Antibody replacements against 3-dehydroquinate dehydratase

The target, 3-dehydroquinate dehydratase from Enterobacterales (possibly one domain of it): MRMPAGVKVIMSNHDFHKTPAQEDIIYRLRRMQDLGADLPKIAVMPQSPQDVLTLLAATLTMKEKYATRPLITMSMANPWR

The starting antibody Fv: VH: QVQLVQSGAEVKKPGSSVKVSCKASGGSISNLLISWVRQAPGQGLEWMGWIFPKNGVTNYAQKFQGRVIITADESSNTAYMELNSLKSEDTAVYYCAKLIFPGVRVPGDDEDDDIDIWGQGTMVTVSS VL: DIVLTQTPLSLPVSLGDQASISCRSSQSYVDFGGNSALHWYLQKPGQSPKLLIYKASNRYSGVPDRFSGSGSGTDFTLKISRVEAEDLGVYFCSQSDGDLAVTFGAGTKLELK

Here is the predicted structure of the unmutated complex.
């Protein structure tokens, strides 16, 4: 499907229960990119501070190796509390 | 079959608050992303926010940020919407609803849980 | 912010007519499967909205096949091939965004001439 010029395609994925493994986060972002999203977004629920680091590591890898467009990654809570 | 049943109509004075309840029956509310939507008489639908009851995560429409509080109690299987500092413009029917949302499921799976459920609505009248 | 523009705002019909309602979005949103996040509701007087079409073109359970949805990107259409009395009411389109916030169109009142 081709969009008119200048129209942005926004796509998001949410995991309200957990933070997936790094490889799965990258998979979801790449799939959104492959499906034509101009702004892929993922939001996940941390269960520990380690989960936030997992998301950041996935974000860095995605940006360095695979991303051809801007992306948003979000941890939905503050687990340091 | 999950149903959403709301509390009864309310009449409020300006400056007061209202808290509307939304009880799930025939299933658990815990994994339902519950939205609140209002409709002033003769007007359209206005989304106010949602909650995911299992972990309490919320998202509020910017218009209501600071005035609306959406909560849930898994033990009573009930979600709540509280609207503070009421004005006459807040006179409306308030609905709770489970709406269809993109991307809640694990990637690559079919979206088999495309279910849309609305409560019966709660009339809130704000008058002096 | 997403803006949904419905046209027309009022649609007078005779029973048996074909009806067509347009919804134009200021942004394109798709779900993870690549489906448009655009839905259609009917609200009859005194009732809660009822979902008719989800993800642009899928009929919800129990919806008659005289209702069809089409479109992609930012331009969407709801068609009723043969209007019946039970179809009268206000039609809303809706779209969610990347934070799962929801916008509704202003509505189209389908009414008898």

The site on the target includes strand residues K8 to D15, K41 and M45, loop residues F16 to K18, and helix residues R28, R31 and M32. Numbering is sequential along each chain. All structures and outcomes here come from prediction, and none from experiment. Each mutant is built on the running best, initially the starting Fv, and compared with it.

1. Light-chain S28I, in CDR-L1, comes out behind in the prediction. Serine's backbone hydrogen-bonds to that of target I10, while the mutant has no dependable pose. Branched isoleucine may fit this strand-like pairing poorly.

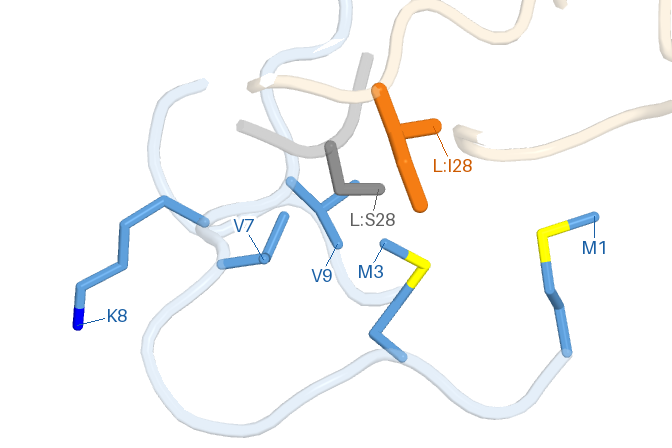
Light-chain S28I near target V7, K8 and V9, with the old side chain gray, the new one orange and target residues blue. Throughout, dashed lines are the polar contacts of just the one model drawn; the text goes by what most predictions agree on, which may be fewer bonds.

2. With heavy-chain G103N and light-chain D97G and G98Y, computed binding goes down. The glycines sit close to the target: heavy-chain G103 grazes N13 and H14, and the light-chain G98 backbone hydrogen-bonds to K41. Larger residues might crowd them, but the mutant's placement is uncertain.

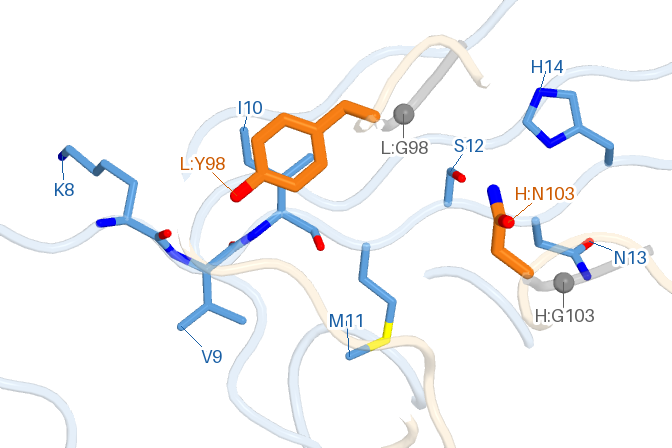
Light-chain G98Y and heavy-chain G103N, overlaid on the earlier pose near target K8 to H14.

3. Heavy-chain N31F with light-chain D99Y falls behind in the prediction. The asparagine only brushes target H17, whereas the aspartate forms a salt bridge with target K41. No reliable pose emerges, and losing that charge pair is a plausible cause.

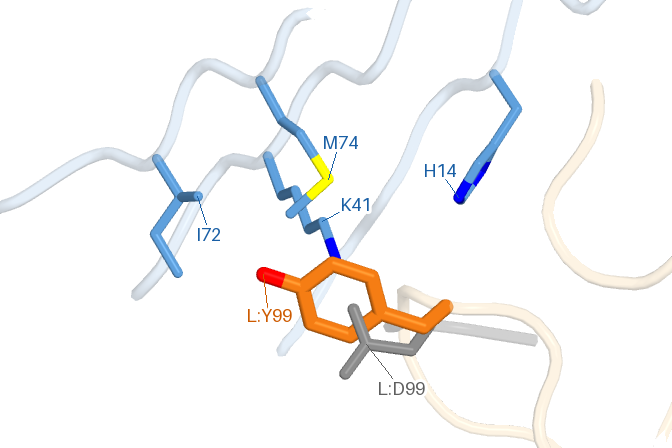
Light-chain D99Y, overlaid on the earlier pose near target H14 and K41.

4. Light-chain S28G and D97E lower computed binding. D97 has no lasting target contact, so suspicion falls on glycine, which could loosen the backbone pairing with target I10. The pose is too uncertain to confirm this.

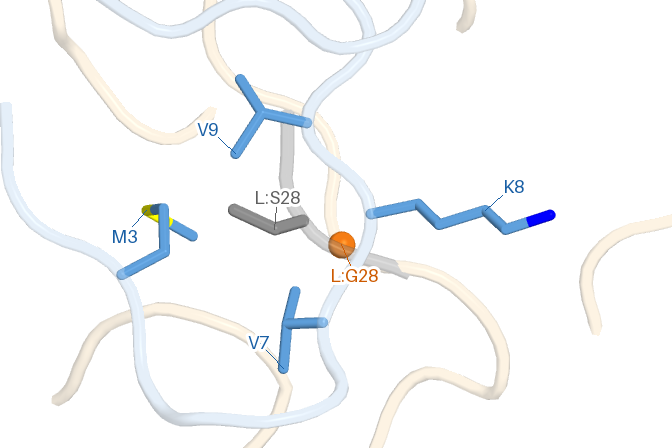
Light-chain S28G near target V7, K8 and V9.

5. Heavy-chain W50Y and G108A with light-chain L100T leave computed binding about level. Tyrosine keeps little of tryptophan's contact with target F16, threonine loses leucine's contacts with target H14 and F16, and position 108 stays uninvolved. In a shifted pose, CDR-H3 gains backbone hydrogen bonds to target N13 and R28, and light-chain D97 pairs with target K41, perhaps compensating. The running best is unchanged.

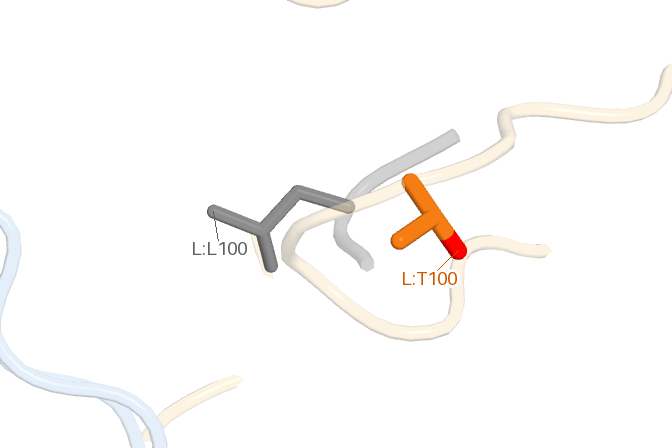
Light-chain L100T, with the old binder overlaid on the new pose.

6. Light-chain F32L, G33D and G98D come out ahead in the prediction. Leucine keeps phenylalanine's contacts with target R28, R31 and M32, though not N13. D33 adds a salt bridge with target R31, and D98 adds one with target K41 while reaching I10 and H14. The pose shifts, loosening CDR-H2 but pairing the heavy-chain R105 backbone with target H14 and F16. Matching acids to basic residues probably helps, although no replacement is tested alone. This becomes the running best.

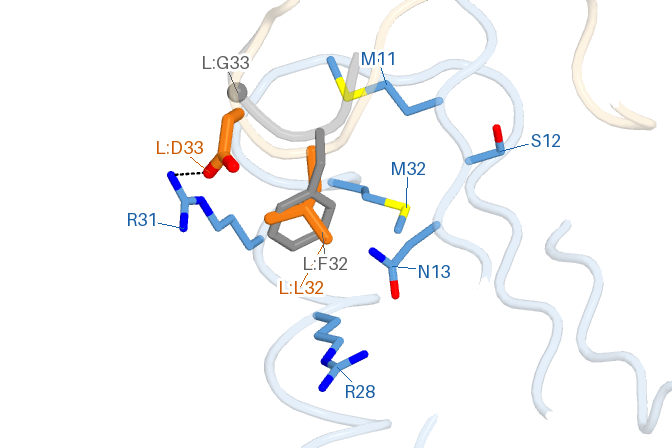
Light-chain F32L and G33D near target R28, R31 and M32.

7. Computed binding drops sharply with light-chain D31N, D33E and L100T. The original residues respectively skim target M11 and S12, pair with R31, and rest on H14 and F16. The mutant cannot be placed reliably. Glutamate keeps the charge but may be too long, and since L100T also appeared in a neutral mutant, blame is hard to assign.

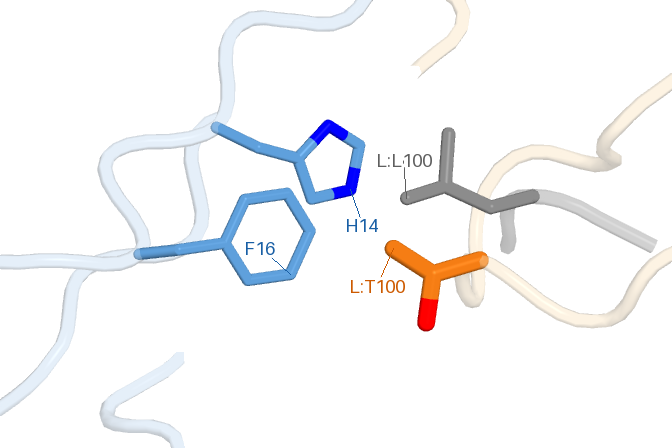
Light-chain L100T near target H14 and F16.

8. Heavy-chain W50M with light-chain Y29L and D31L comes out behind in the prediction. Without their rings, positions 50 and 29 lose contact with target F16 and I10 respectively. Light-chain L31 now rests on target S12, but the pose moves and heavy-chain F52 also leaves target F16. The lost aromatic surface probably outweighs the gain.

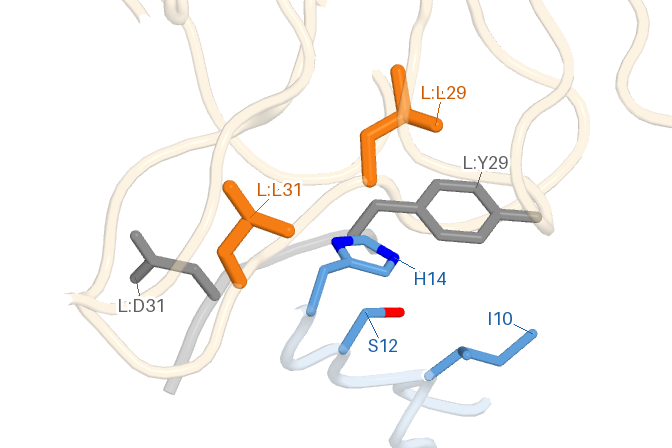
Light-chain D31L and Y29L near target I10, S12 and H14.

9. Heavy-chain I29F, in CDR-H1, sends computed binding down. Neither side chain steadily touches the target, and the light chain even gains contacts with target I10 and S12. The contacts do not explain this loss.

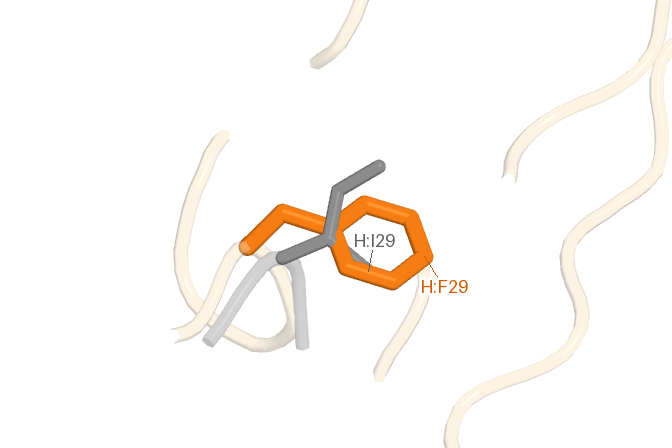
Close-up of heavy-chain I29F.

10. With heavy-chain L32R and light-chain A37S, computed binding goes up. Neither position holds a target contact before or after. Elsewhere, heavy-chain N55 regains a hydrogen bond to the target F16 backbone, and light-chain Q27 engages target K8. The benefit is presumably indirect, perhaps through loop shape. Both replacements join the running best.

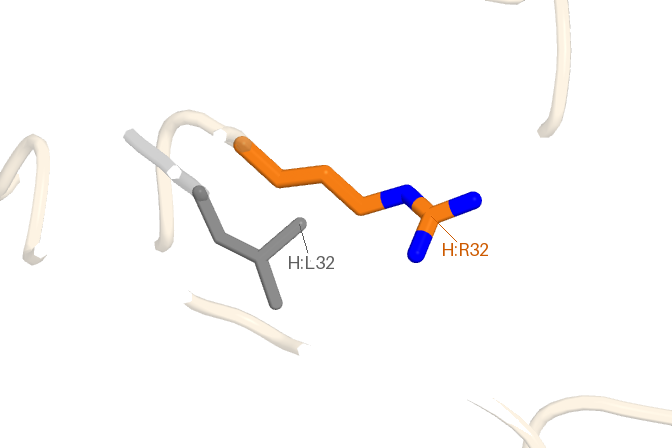
Close-up of heavy-chain L32R.

11. Heavy-chain N55K and G103L with light-chain S28R land far behind in the prediction. Lysine trades the hydrogen bond to target F16 for contact with target M45, while leucine keeps glycine's backbone bond to target H14. Arginine still pairs with target I10 but loses serine's pairing with K8. Heavy-chain R105 also loses its bond to target F16, so weakened bonding to the target's backbone is a likely cause.

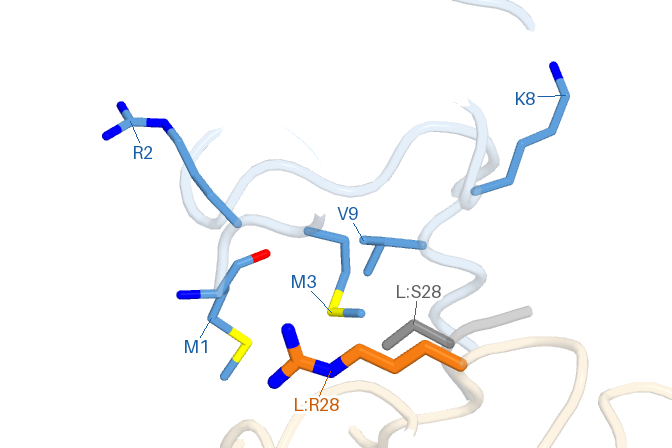
Light-chain S28R near target M3, K8 and V9.

12. Heavy-chain R105H with light-chain L100Y lowers computed binding steeply. Histidine gains a hydrogen bond to target N13 and removes a like-charge approach to R28, but gives up arginine's contact with D15 and backbone bond to F16. Tyrosine retains leucine's partners and hydrogen-bonds to target H14, yet CDR-L1 loses its hold on target K8. The new bonds apparently cannot offset these losses.

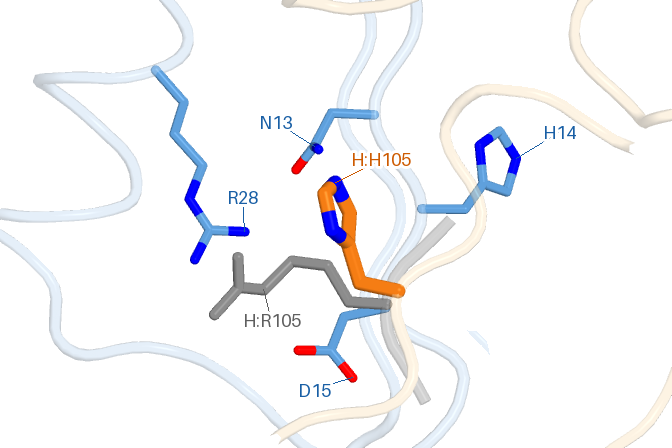
Heavy-chain R105H near target N13, H14, D15 and R28.

13. Light-chain L100F alone comes out far behind in the prediction. Leucine fits against target H14 and F16, whereas phenylalanine yields no trustworthy pose. Together with the tyrosine mutant, this suggests that a ring is too bulky here.

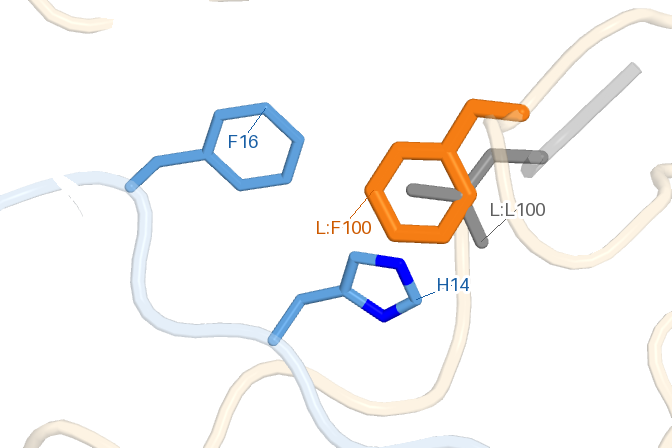
Light-chain L100F near target H14 and F16.

14. Heavy-chain R32L with light-chain L32F and D98G, all returns to starting residues, brings a large fall in computed binding. Heavy-chain position 32 still makes no steady contact. Phenylalanine reaches target Y27 but loses M32 and the backbone bond to R31. Glycine keeps its backbone bonds but loses the salt bridge with target K41 and the contact with I10. This supports the earlier replacements as a group.

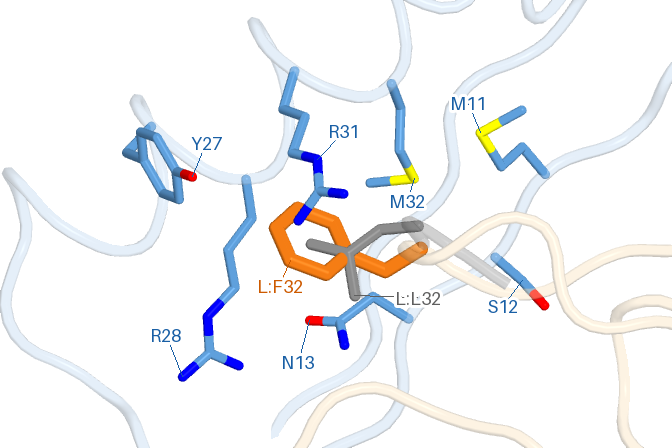
Light-chain L32F near target Y27, R28, R31 and M32.

15. Heavy-chain L33V with light-chain S28R and Y29L finishes well behind in the prediction, by a wide margin. The heavy-chain leucine lies against target F16, and the two light-chain residues hold target K8 to I10. With no credible pose for the mutant, it can only be inferred that disturbing both patches is costly.

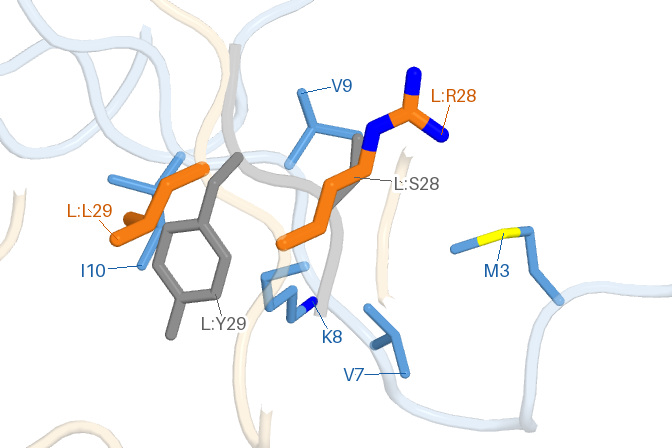
Light-chain S28R and Y29L near target K8, V9 and I10.

16. Light-chain V30L raises computed binding. Like valine, leucine forms backbone bonds with target I10 and S12 and lies against M11. The partners are unchanged, so the longer side chain may simply fit the methionine more snugly. This becomes the running best.

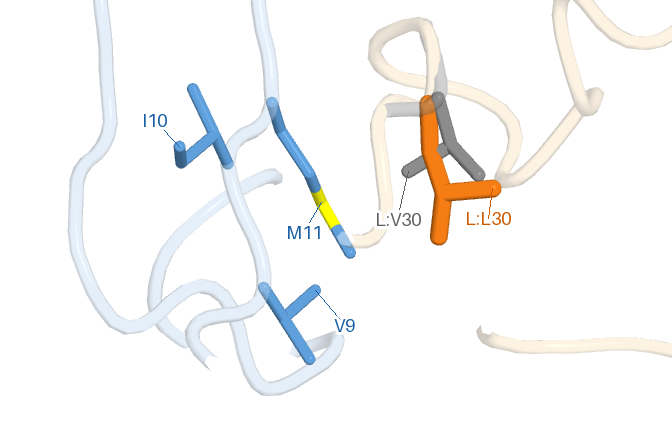
Light-chain V30L near target V9, I10 and M11.

The best design overall carries heavy-chain L32R and light-chain V30L, F32L, G33D, A37S and G98D. Its modelled interface is confident, and it comes out far ahead of the start in the prediction.

Its sequence: VH: QVQLVQSGAEVKKPGSSVKVSCKASGGSISNRLISWVRQAPGQGLEWMGWIFPKNGVTNYAQKFQGRVIITADESSNTAYMELNSLKSEDTAVYYCAKLIFPGVRVPGDDEDDDIDIWGQGTMVTVSS VL: DIVLTQTPLSLPVSLGDQASISCRSSQSYLDLDGNSSLHWYLQKPGQSPKLLIYKASNRYSGVPDRFSGSGSGTDFTLKISRVEAEDLGVYFCSQSDDDLAVTFGAGTKLELK

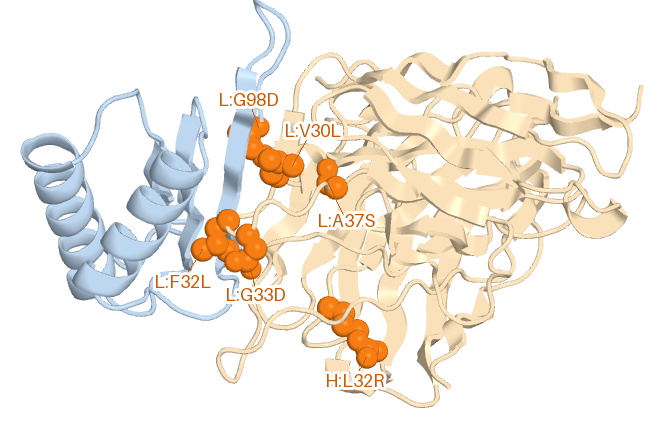
The final complex, with the target pale blue, the binder pale orange and side chains that differ from the start as orange spheres.

The predictions favor a CDR-L1 that pairs its backbone with the target strand from K8 to S12. That means a small serine at light-chain 28, tyrosine at 29 against target I10, and leucine at 30 against target M11. Leucine at light-chain 32 suits the target helix at R28, R31 and M32. Aspartates suit the nearby positive charges, with light-chain 33 facing target R31 and light-chain 98 and 99 facing target K41.

Around target F16, the favored side chains are hydrophobic: heavy-chain L33, W50, F52 and V104, with light-chain L100. Heavy-chain G103 and R105 add backbone bonds along target H14 to F16, and heavy-chain N55 bonds to the F16 backbone. Heavy-chain R32 and light-chain S37 are favored as a pair, without direct contact.

The predictions argue against a ring at light-chain 100, replacing light-chain S28, or removing the acids beside target K41. Heavy-chain I29F also lowers computed binding, so even positions without target contacts cannot be assumed free to change.